# A nanobody against a YD repeat-containing protein

The target is a YD repeat-containing protein from Antricoccus suffuscus, possibly a single domain of it.

Target sequence: MRTADTDATYYRTAATMAYPCGRLLRVTDDGTLAVYDQQQWRALGRAADVPDGAHAITAREASERVGQNA

Starting nanobody, numbered sequentially: QVQLVESGGGSVQAGGSLRLSCAASGQTSSIYYMGWFRQAPGKEREGVAALHTVIGKTYYADSVKGRFTVSLDNAKNTVYLQMNSLKPEDTALYYCAALDATTTLPLRPSAYDYWGQGTQVTVSA

Folding the sequences together gives this model.
């Protein structure tokens, strides 16, 4: 685990009918799991709650998905 | 604006099994909890089983652990309740419920905003 400057880890969940590209998740370095919903991050739980089938993505990929929702 | 439609209720002898379905429609993209509740005549509505739609964590009343399983088909926005080893005391009207908030007490009926009409389960001795 490296540096306090960029401590978030991002994931994309498996596709669903409501979310064909999956949902965007973030784990910050304090261990909070959040989902990107309606242009904001909403807390869901802790890092251990990342669902099976979620794939880690880069911060750049996560930023692109946030920008697509802007 | 979420609509919930239950199905799968019926009559069965003790020891039998039933599978309930609840199809969700409308603005379901922000539904974070779905659950099953039941109410027997003369009793208060109680939580049976629930799940978180994103992280997949499940919750069960002690009286049904090991016998009932809640699951979700995200592609169909449908939650299921598999009920095995049914007992007469499981007889009740079973309701599906949904919540569009990210935090809750998952088995508390007062936490939920959207409700189906219910499906009757009757277990005879």
């Amino acid at each position: 685990m490296r540096t306090a400057d960029t401590d978030a880890t991002y994931y994309r969940t498996a596709a669903t009918m409501a979310y064909p590209c999956g949902r965007l998740l973030r784990v910050t370095d304090d261990g909070t799991l959040a989902v990107y919903d309606q242009q904001q991050w909403r807390a869901l739980g802790r890092a251990a709650d990342v669902p099976d089938g979620a794939h880690a993505i880069t911060a750049r990929e996560a930023s692109e998905r946030v920008g697509q929702n802007a | 604006q979420v609509q919930l439609v239950e199905s799968g209720g019926g009559s069965v002898q003790a020891g039998g099994s039933l599978r309930l379905s609840c199809a969700a429609s409308g603005q379901t993209s922000s539904i974070y909890y779905m659950g099953w509740f039941r109410q027997a005549p003369g009793k208060e509505r109680e939580g049976v089983a629930a799940l978180h739609t994103v992280i997949g964590k499940t919750y069960y009343a002690d009286s049904v652990k090991g016998r009932f399983t809640v699951s979700l088909d995200n592609a169909k926005n449908t939650v299921y309740l598999q009920m095995n080893s049914l007992k007469p005391e499981d007889t009740a009207l079973y309701y599906c419920a949904a919540l569009d908030a990210t935090t809750t007490l998952p088995l508390r009926p007062s936490a939920y905003d959207y409700w189906g009409q219910g499906t009757q389960v009757t277990v005879s001795a």

All structures are computed, and each gain or loss in binding is a prediction rather than a measurement.

## CDR1, CDR2 and the surface around target L44

The first mutant, V to L at position 54 in CDR2, reduces predicted binding. Valine touches target L44, and leucine also reaches R23 and V35. However, binder Y32 and H52 lose contact with L44, so the longer side chain may displace its neighbours.

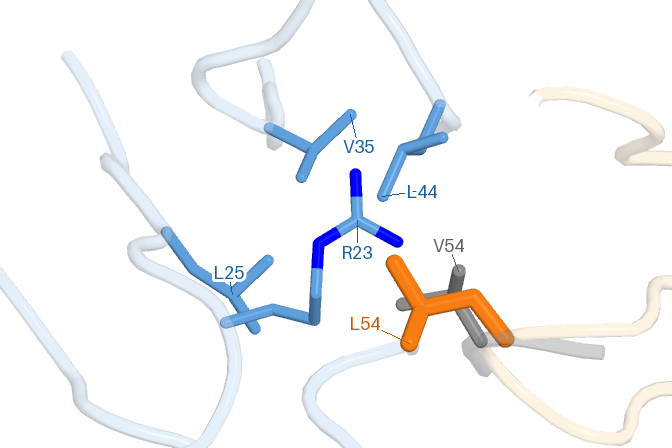
V to L at position 54 with target R23, L25, V35 and L44; close-ups show the old side chain gray, the new one orange and the target blue. The close-ups each come from a single predicted structure, whose polar contacts are dashed; the description keeps to bonds found in a majority of the models.

With S to R at position 30 in CDR1 and V to I at position 54, predicted binding improves. Isoleucine keeps valine's branching near the backbone and adds target V35 to the L44 contact. Arginine retains the hydrogen bond to target Q38 and rests against it, though near the like charge of R42. Either could be responsible, and both enter the running best.

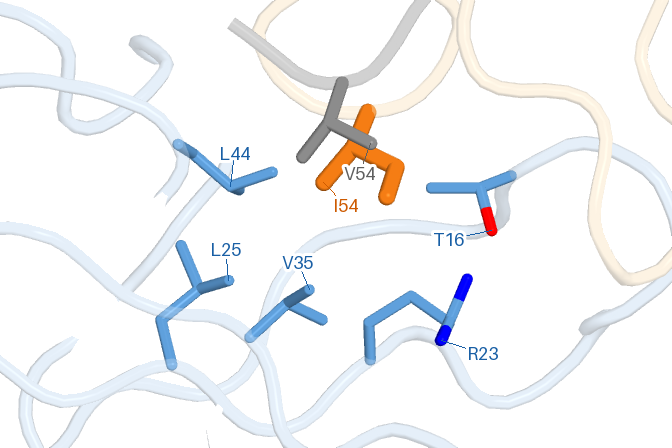
V to I at position 54, with target T16, R23, L25, V35 and L44.

Combining I to P at position 31 with I to R at position 55 sharply reduces predicted binding, leaving no reliable docked model. Binder I31 had touched target M17, and I55 had covered L33, L44 and D49. Proline may distort CDR1, or arginine may suit that partly hydrophobic patch poorly.

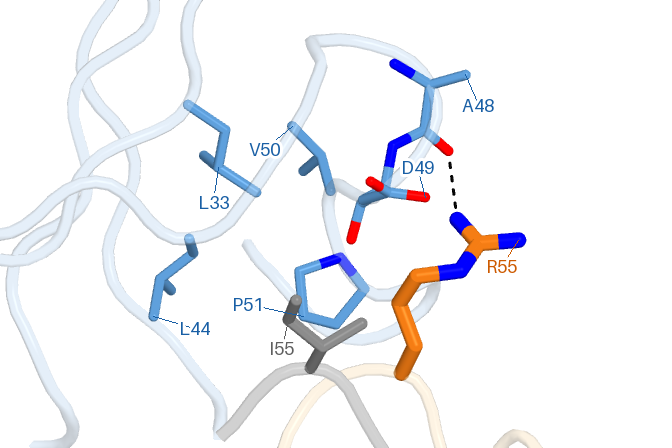
I to R at position 55, with target L33, L44, A48, D49, V50 and P51.

I to T at position 31 plus H to V at position 52 greatly reduces predicted binding, and the nanobody cannot be placed with confidence. The original residues lie against target M17 and L44 respectively, contacts that smaller side chains may fail to maintain.

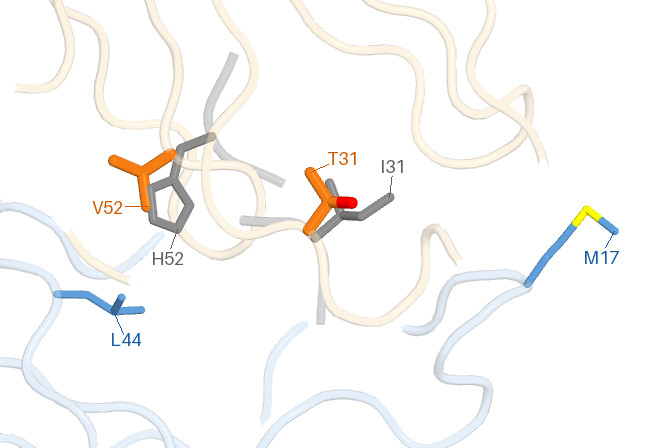
H to V at position 52 and I to T at position 31, with target M17 and L44.

For I to D at position 54 with A to K at position 101 in CDR3, predicted binding falls steeply. No dependable complex emerges. Binder A101 had no stable contact, so the likelier cause is placing a carboxylate against hydrophobic target V35 and L44.

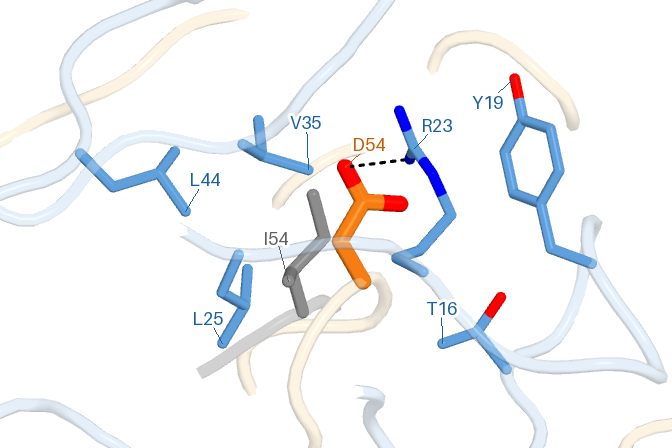
I to D at position 54, with target T16, Y19, R23, L25, V35 and L44.

Y to W at position 32 and I to V at position 55 together reduce predicted binding. Tryptophan meets target V35, R42 and L44 but loses tyrosine's hydrogen bond to D37. The shorter valine only grazes the patch that isoleucine covered. Either loss could matter.

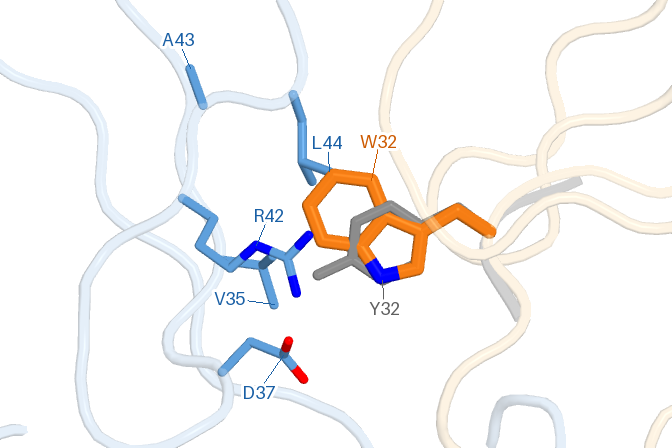
Y to W at position 32, with target V35, D37, R42, A43 and L44.

## The target's M17 loop and D37–R42 region

T to I at position 28 in CDR1 improves predicted binding. Threonine touches target M17, while isoleucine touches both M17 and A18, probably burying more nonpolar surface. The mutation joins the running best.

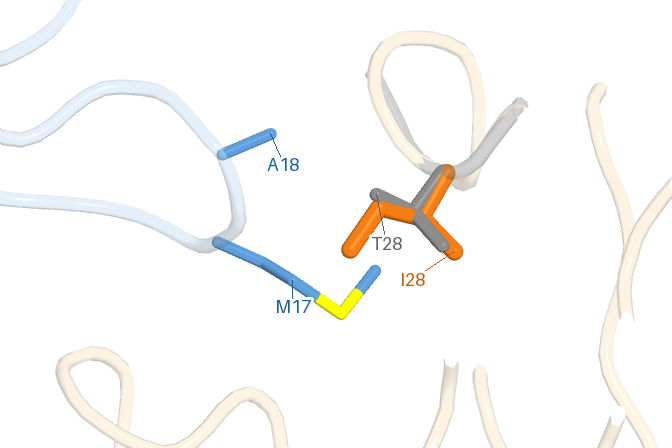
T to I at position 28, with target M17 and A18.

Predicted binding improves with R to S at position 30 and A to R at position 101. Serine gives up a salt bridge to target D37 but hydrogen-bonds to both D37 and Q38, and removes a positive charge near R42. Binder T102 gains a hydrogen bond to the target A43 backbone. R101, like alanine, only skims target R42, so its contacts explain little. Both mutations are carried forward.

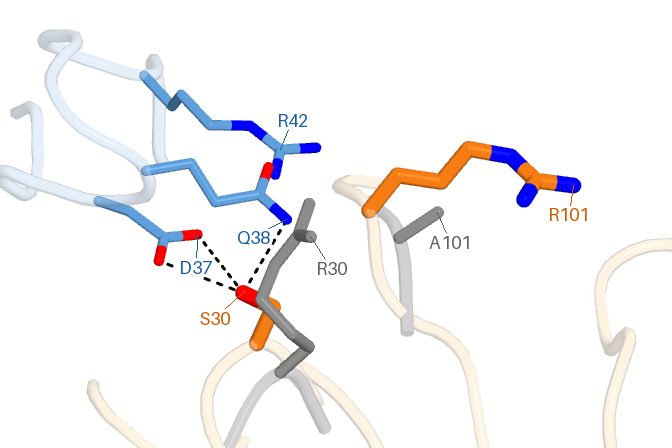
R to S at position 30 and A to R at position 101, with target D37, Q38 and R42.

## CDR2 and the neighbouring loops

I to R at position 54 greatly reduces predicted binding on its own, and no trustworthy arrangement is found. In the running best, isoleucine nestles against target R23, V35 and L44. Arginine would bring a long, charged group to hydrophobic surface beside another arginine, probably a poor match in both shape and charge.

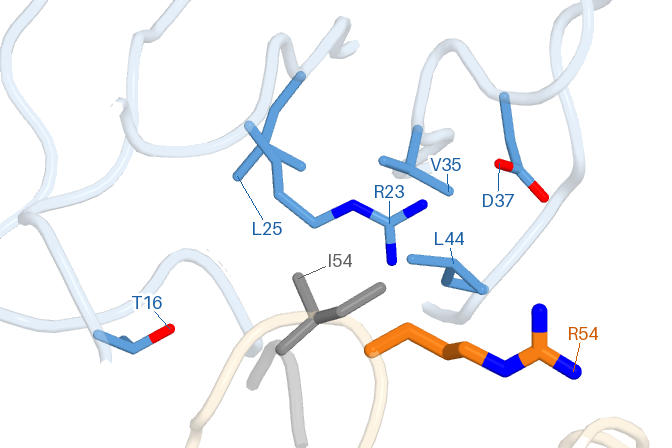
I to R at position 54, with target T16, R23, L25, V35, D37 and L44.

The mutant with T to Y at position 53 and I to L at position 55 shows a large drop in predicted binding. Threonine hardly meets target T16 and M17, whereas tyrosine presses against A18 and Y19. Binder S29 loses its hold on Y19 and S30 its bond to D37, suggesting that the ring disturbs CDR1. Leucine also loses target L33.

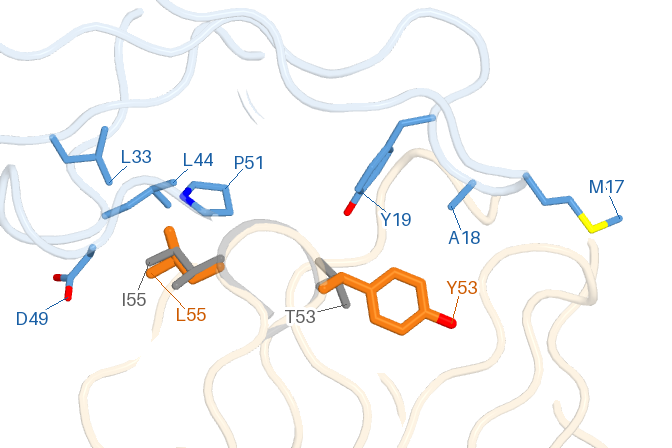
I to L at position 55 and T to Y at position 53, with target M17, A18, Y19, L33, L44, D49 and P51.

S to R at position 30 with I to F at position 55 strongly reduces predicted binding. Arginine regains the salt bridge to target D37 but again sits near R42, and binder T102 loses its bond to A43. Phenylalanine touches the same residues as isoleucine. These contacts do not fully explain so large a drop.

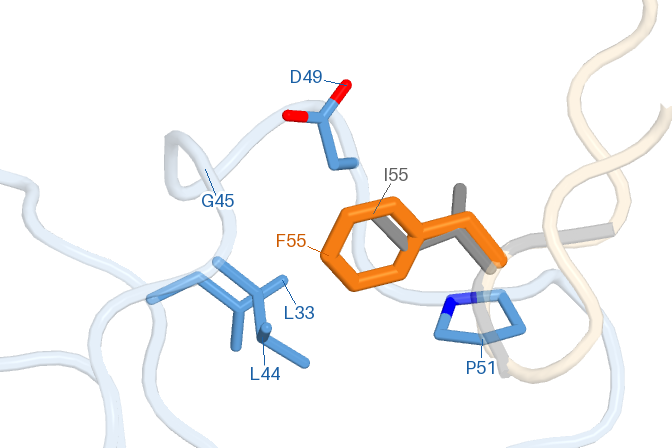
I to F at position 55, with target L33, L44, G45, D49 and P51.

## CDR1 and CDR3 around target D37 and R42

Predicted binding is much reduced by T to S at position 53 with T to I at position 102. Serine loses what was only a marginal contact. Isoleucine touches target L44 but has no hydroxyl, and the hydrogen bond to the A43 backbone disappears. Binder Y32 also lets go of target R42, so the CDR3 mutation seems the likelier cause.

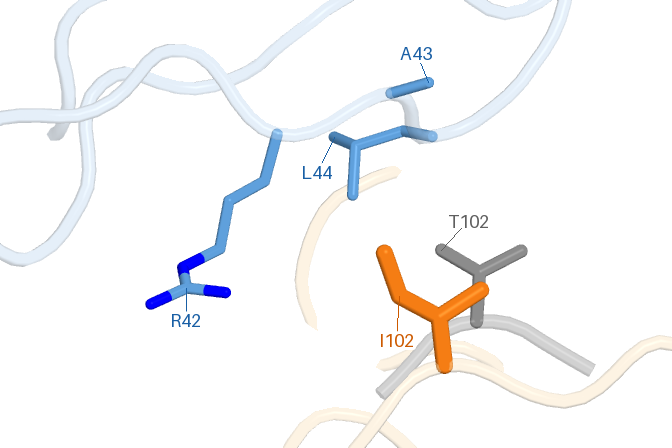
T to I at position 102, with target R42, A43 and L44.

S to I at position 29 plus S to Y at position 30 reduces predicted binding substantially. Isoleucine preserves the backbone hydrogen bond to target Y19 and adds contact with A18. Tyrosine leans on target Q38 but makes neither of serine's hydrogen bonds, and binder Y32 loses R42. The ring may be too bulky for this polar spot.

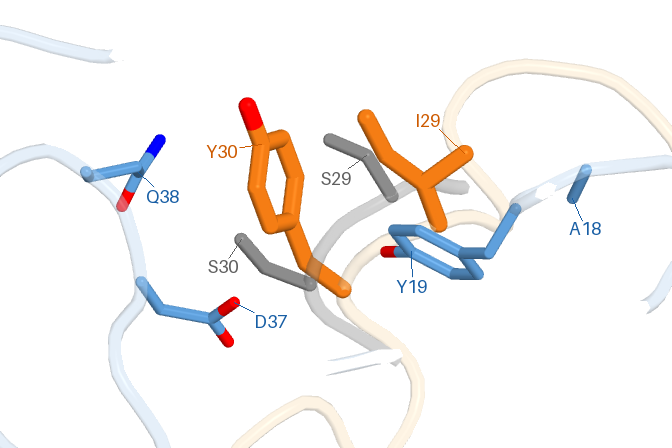
S to I at position 29 and S to Y at position 30, with target A18, Y19, D37 and Q38.

With I to K at position 55 and R to N at position 101, predicted binding is reduced. Lysine forms a salt bridge with target D49 and a hydrogen bond to the L44 backbone, but leaves L33. Asparagine makes no lasting contact, and binder T102 loses its bond to A43. The new polar contacts apparently do not repay these losses.

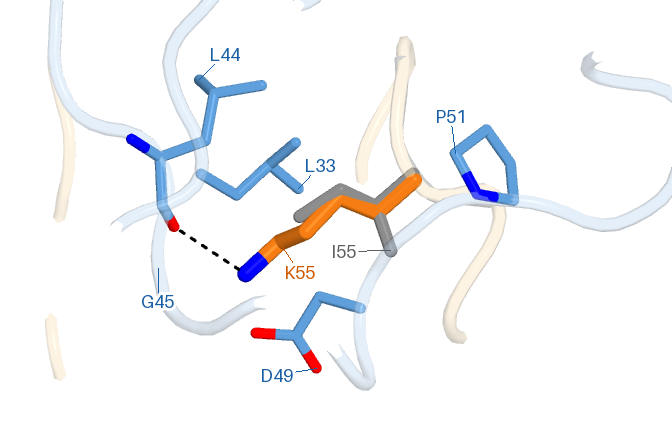
I to K at position 55, with target L33, L44, G45, D49 and P51.

Pairing S to D at position 30 with R to K at position 101 reduces predicted binding. Aspartate keeps the hydrogen bond to target Q38, but replaces the one to D37 with probable charge repulsion. Lysine loses arginine's faint contact with target R42.

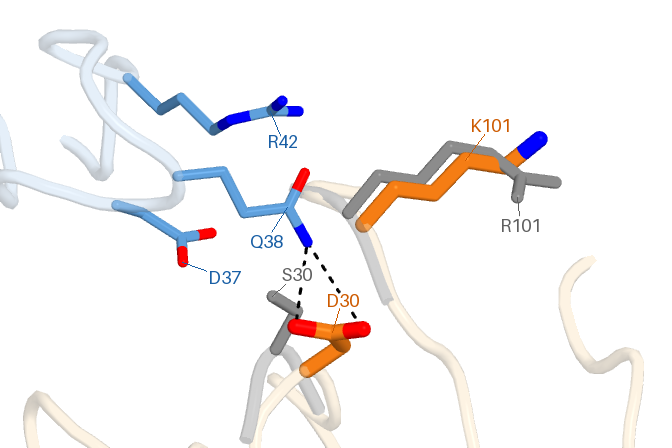
S to D at position 30 and R to K at position 101, with target D37, Q38 and R42.

## Contacts around target Y19, V35 and L44

S to V at position 29 with I to A at position 54 brings a steep fall in predicted binding, and the binding mode becomes uncertain. Serine had held target Y19, partly through its backbone. Alanine is probably too small to replace isoleucine against target R23, V35 and L44, though valine may contribute to the fall.

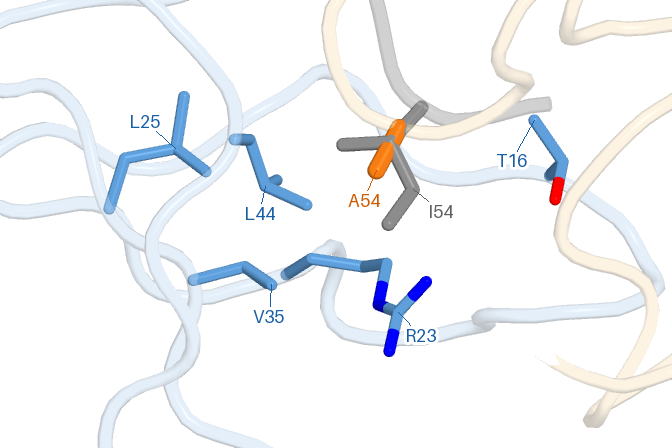
I to A at position 54, with target T16, R23, L25, V35 and L44.

T to I at position 53 and I to L at position 54 greatly reduce predicted binding. The new I53 reaches target M17, and leucine keeps the same partners at 54. Yet binder Y32 loses its bond to R42, I55 loses L33 and L72 loses M17. As in the first mutant, leucine may unsettle its neighbours, although I53 could too.

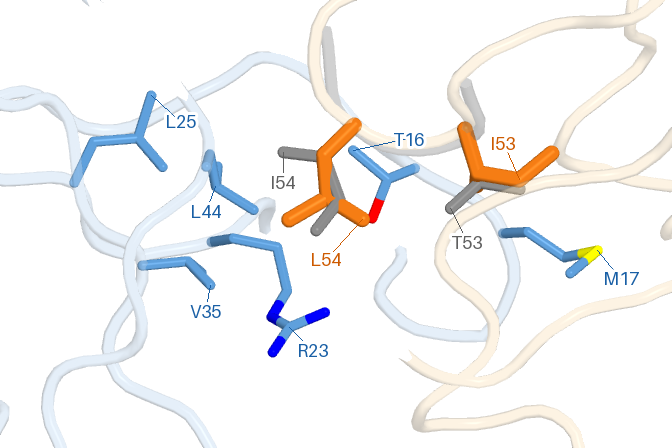
I to L at position 54 and T to I at position 53, with target T16, M17, R23, L25, V35 and L44.

For Y to L at position 32 with H to N at position 52, predicted binding is far lower. Tyrosine had hydrogen-bonded to target D37 and R42 and touched L44, whereas leucine makes no consistent contact. Asparagine scarcely reaches L44. Binder S30 also loses both hydrogen bonds, suggesting that these rings support the surrounding interface.

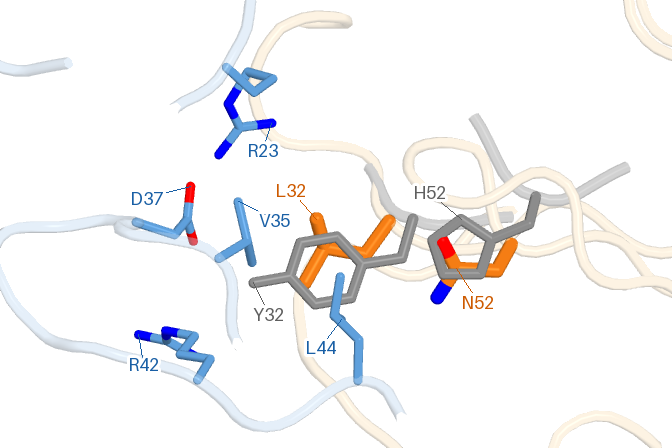
Y to L at position 32 and H to N at position 52, with target R23, V35, D37, R42 and L44.

## What this target wants from a binder

The best design overall carries T to I at position 28, V to I at position 54 and A to R at position 101, with serine restored at 30. Its predicted binding is greatly improved over the start, and its interface is modelled with confidence.

Final sequence: QVQLVESGGGSVQAGGSLRLSCAASGQISSIYYMGWFRQAPGKEREGVAALHTIIGKTYYADSVKGRFTVSLDNAKNTVYLQMNSLKPEDTALYYCAALDRTTTLPLRPSAYDYWGQGTQVTVSA

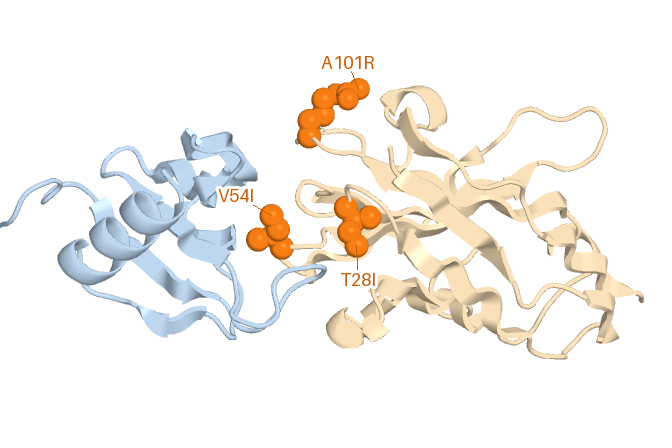
The whole final complex, with the target pale blue, the binder pale orange and side chains that differ from the start as orange spheres.

The predictions favor hydrophobic coverage of two target regions. Binder I28 and I31 meet the M17 loop, helped by framework L72, N74 and N77. Binder H52, I54 and I55 gather around target L44, with isoleucine the preferred shape tried at 54 and 55.

Polar contacts complete the interface. The predictions favor a small hydroxyl side chain at binder position 30 for target D37 and Q38, tyrosine at 32 for D37 and R42, and threonine at 102 for the A43 backbone. The backbones of binder S29 and D100 bond to target Y19 and R42. R101 is retained without a clear role of its own.

The predictions argue against charge or leucine at 54. With less certainty, because the mutations came in pairs, they also disfavor alanine at 54, bulk at 53, an acid or a ring at 30, and replacing I31, Y32, H52 or I55. A new contact at the mutated position is no guarantee of better predicted binding, especially when neighbouring residues lose theirs.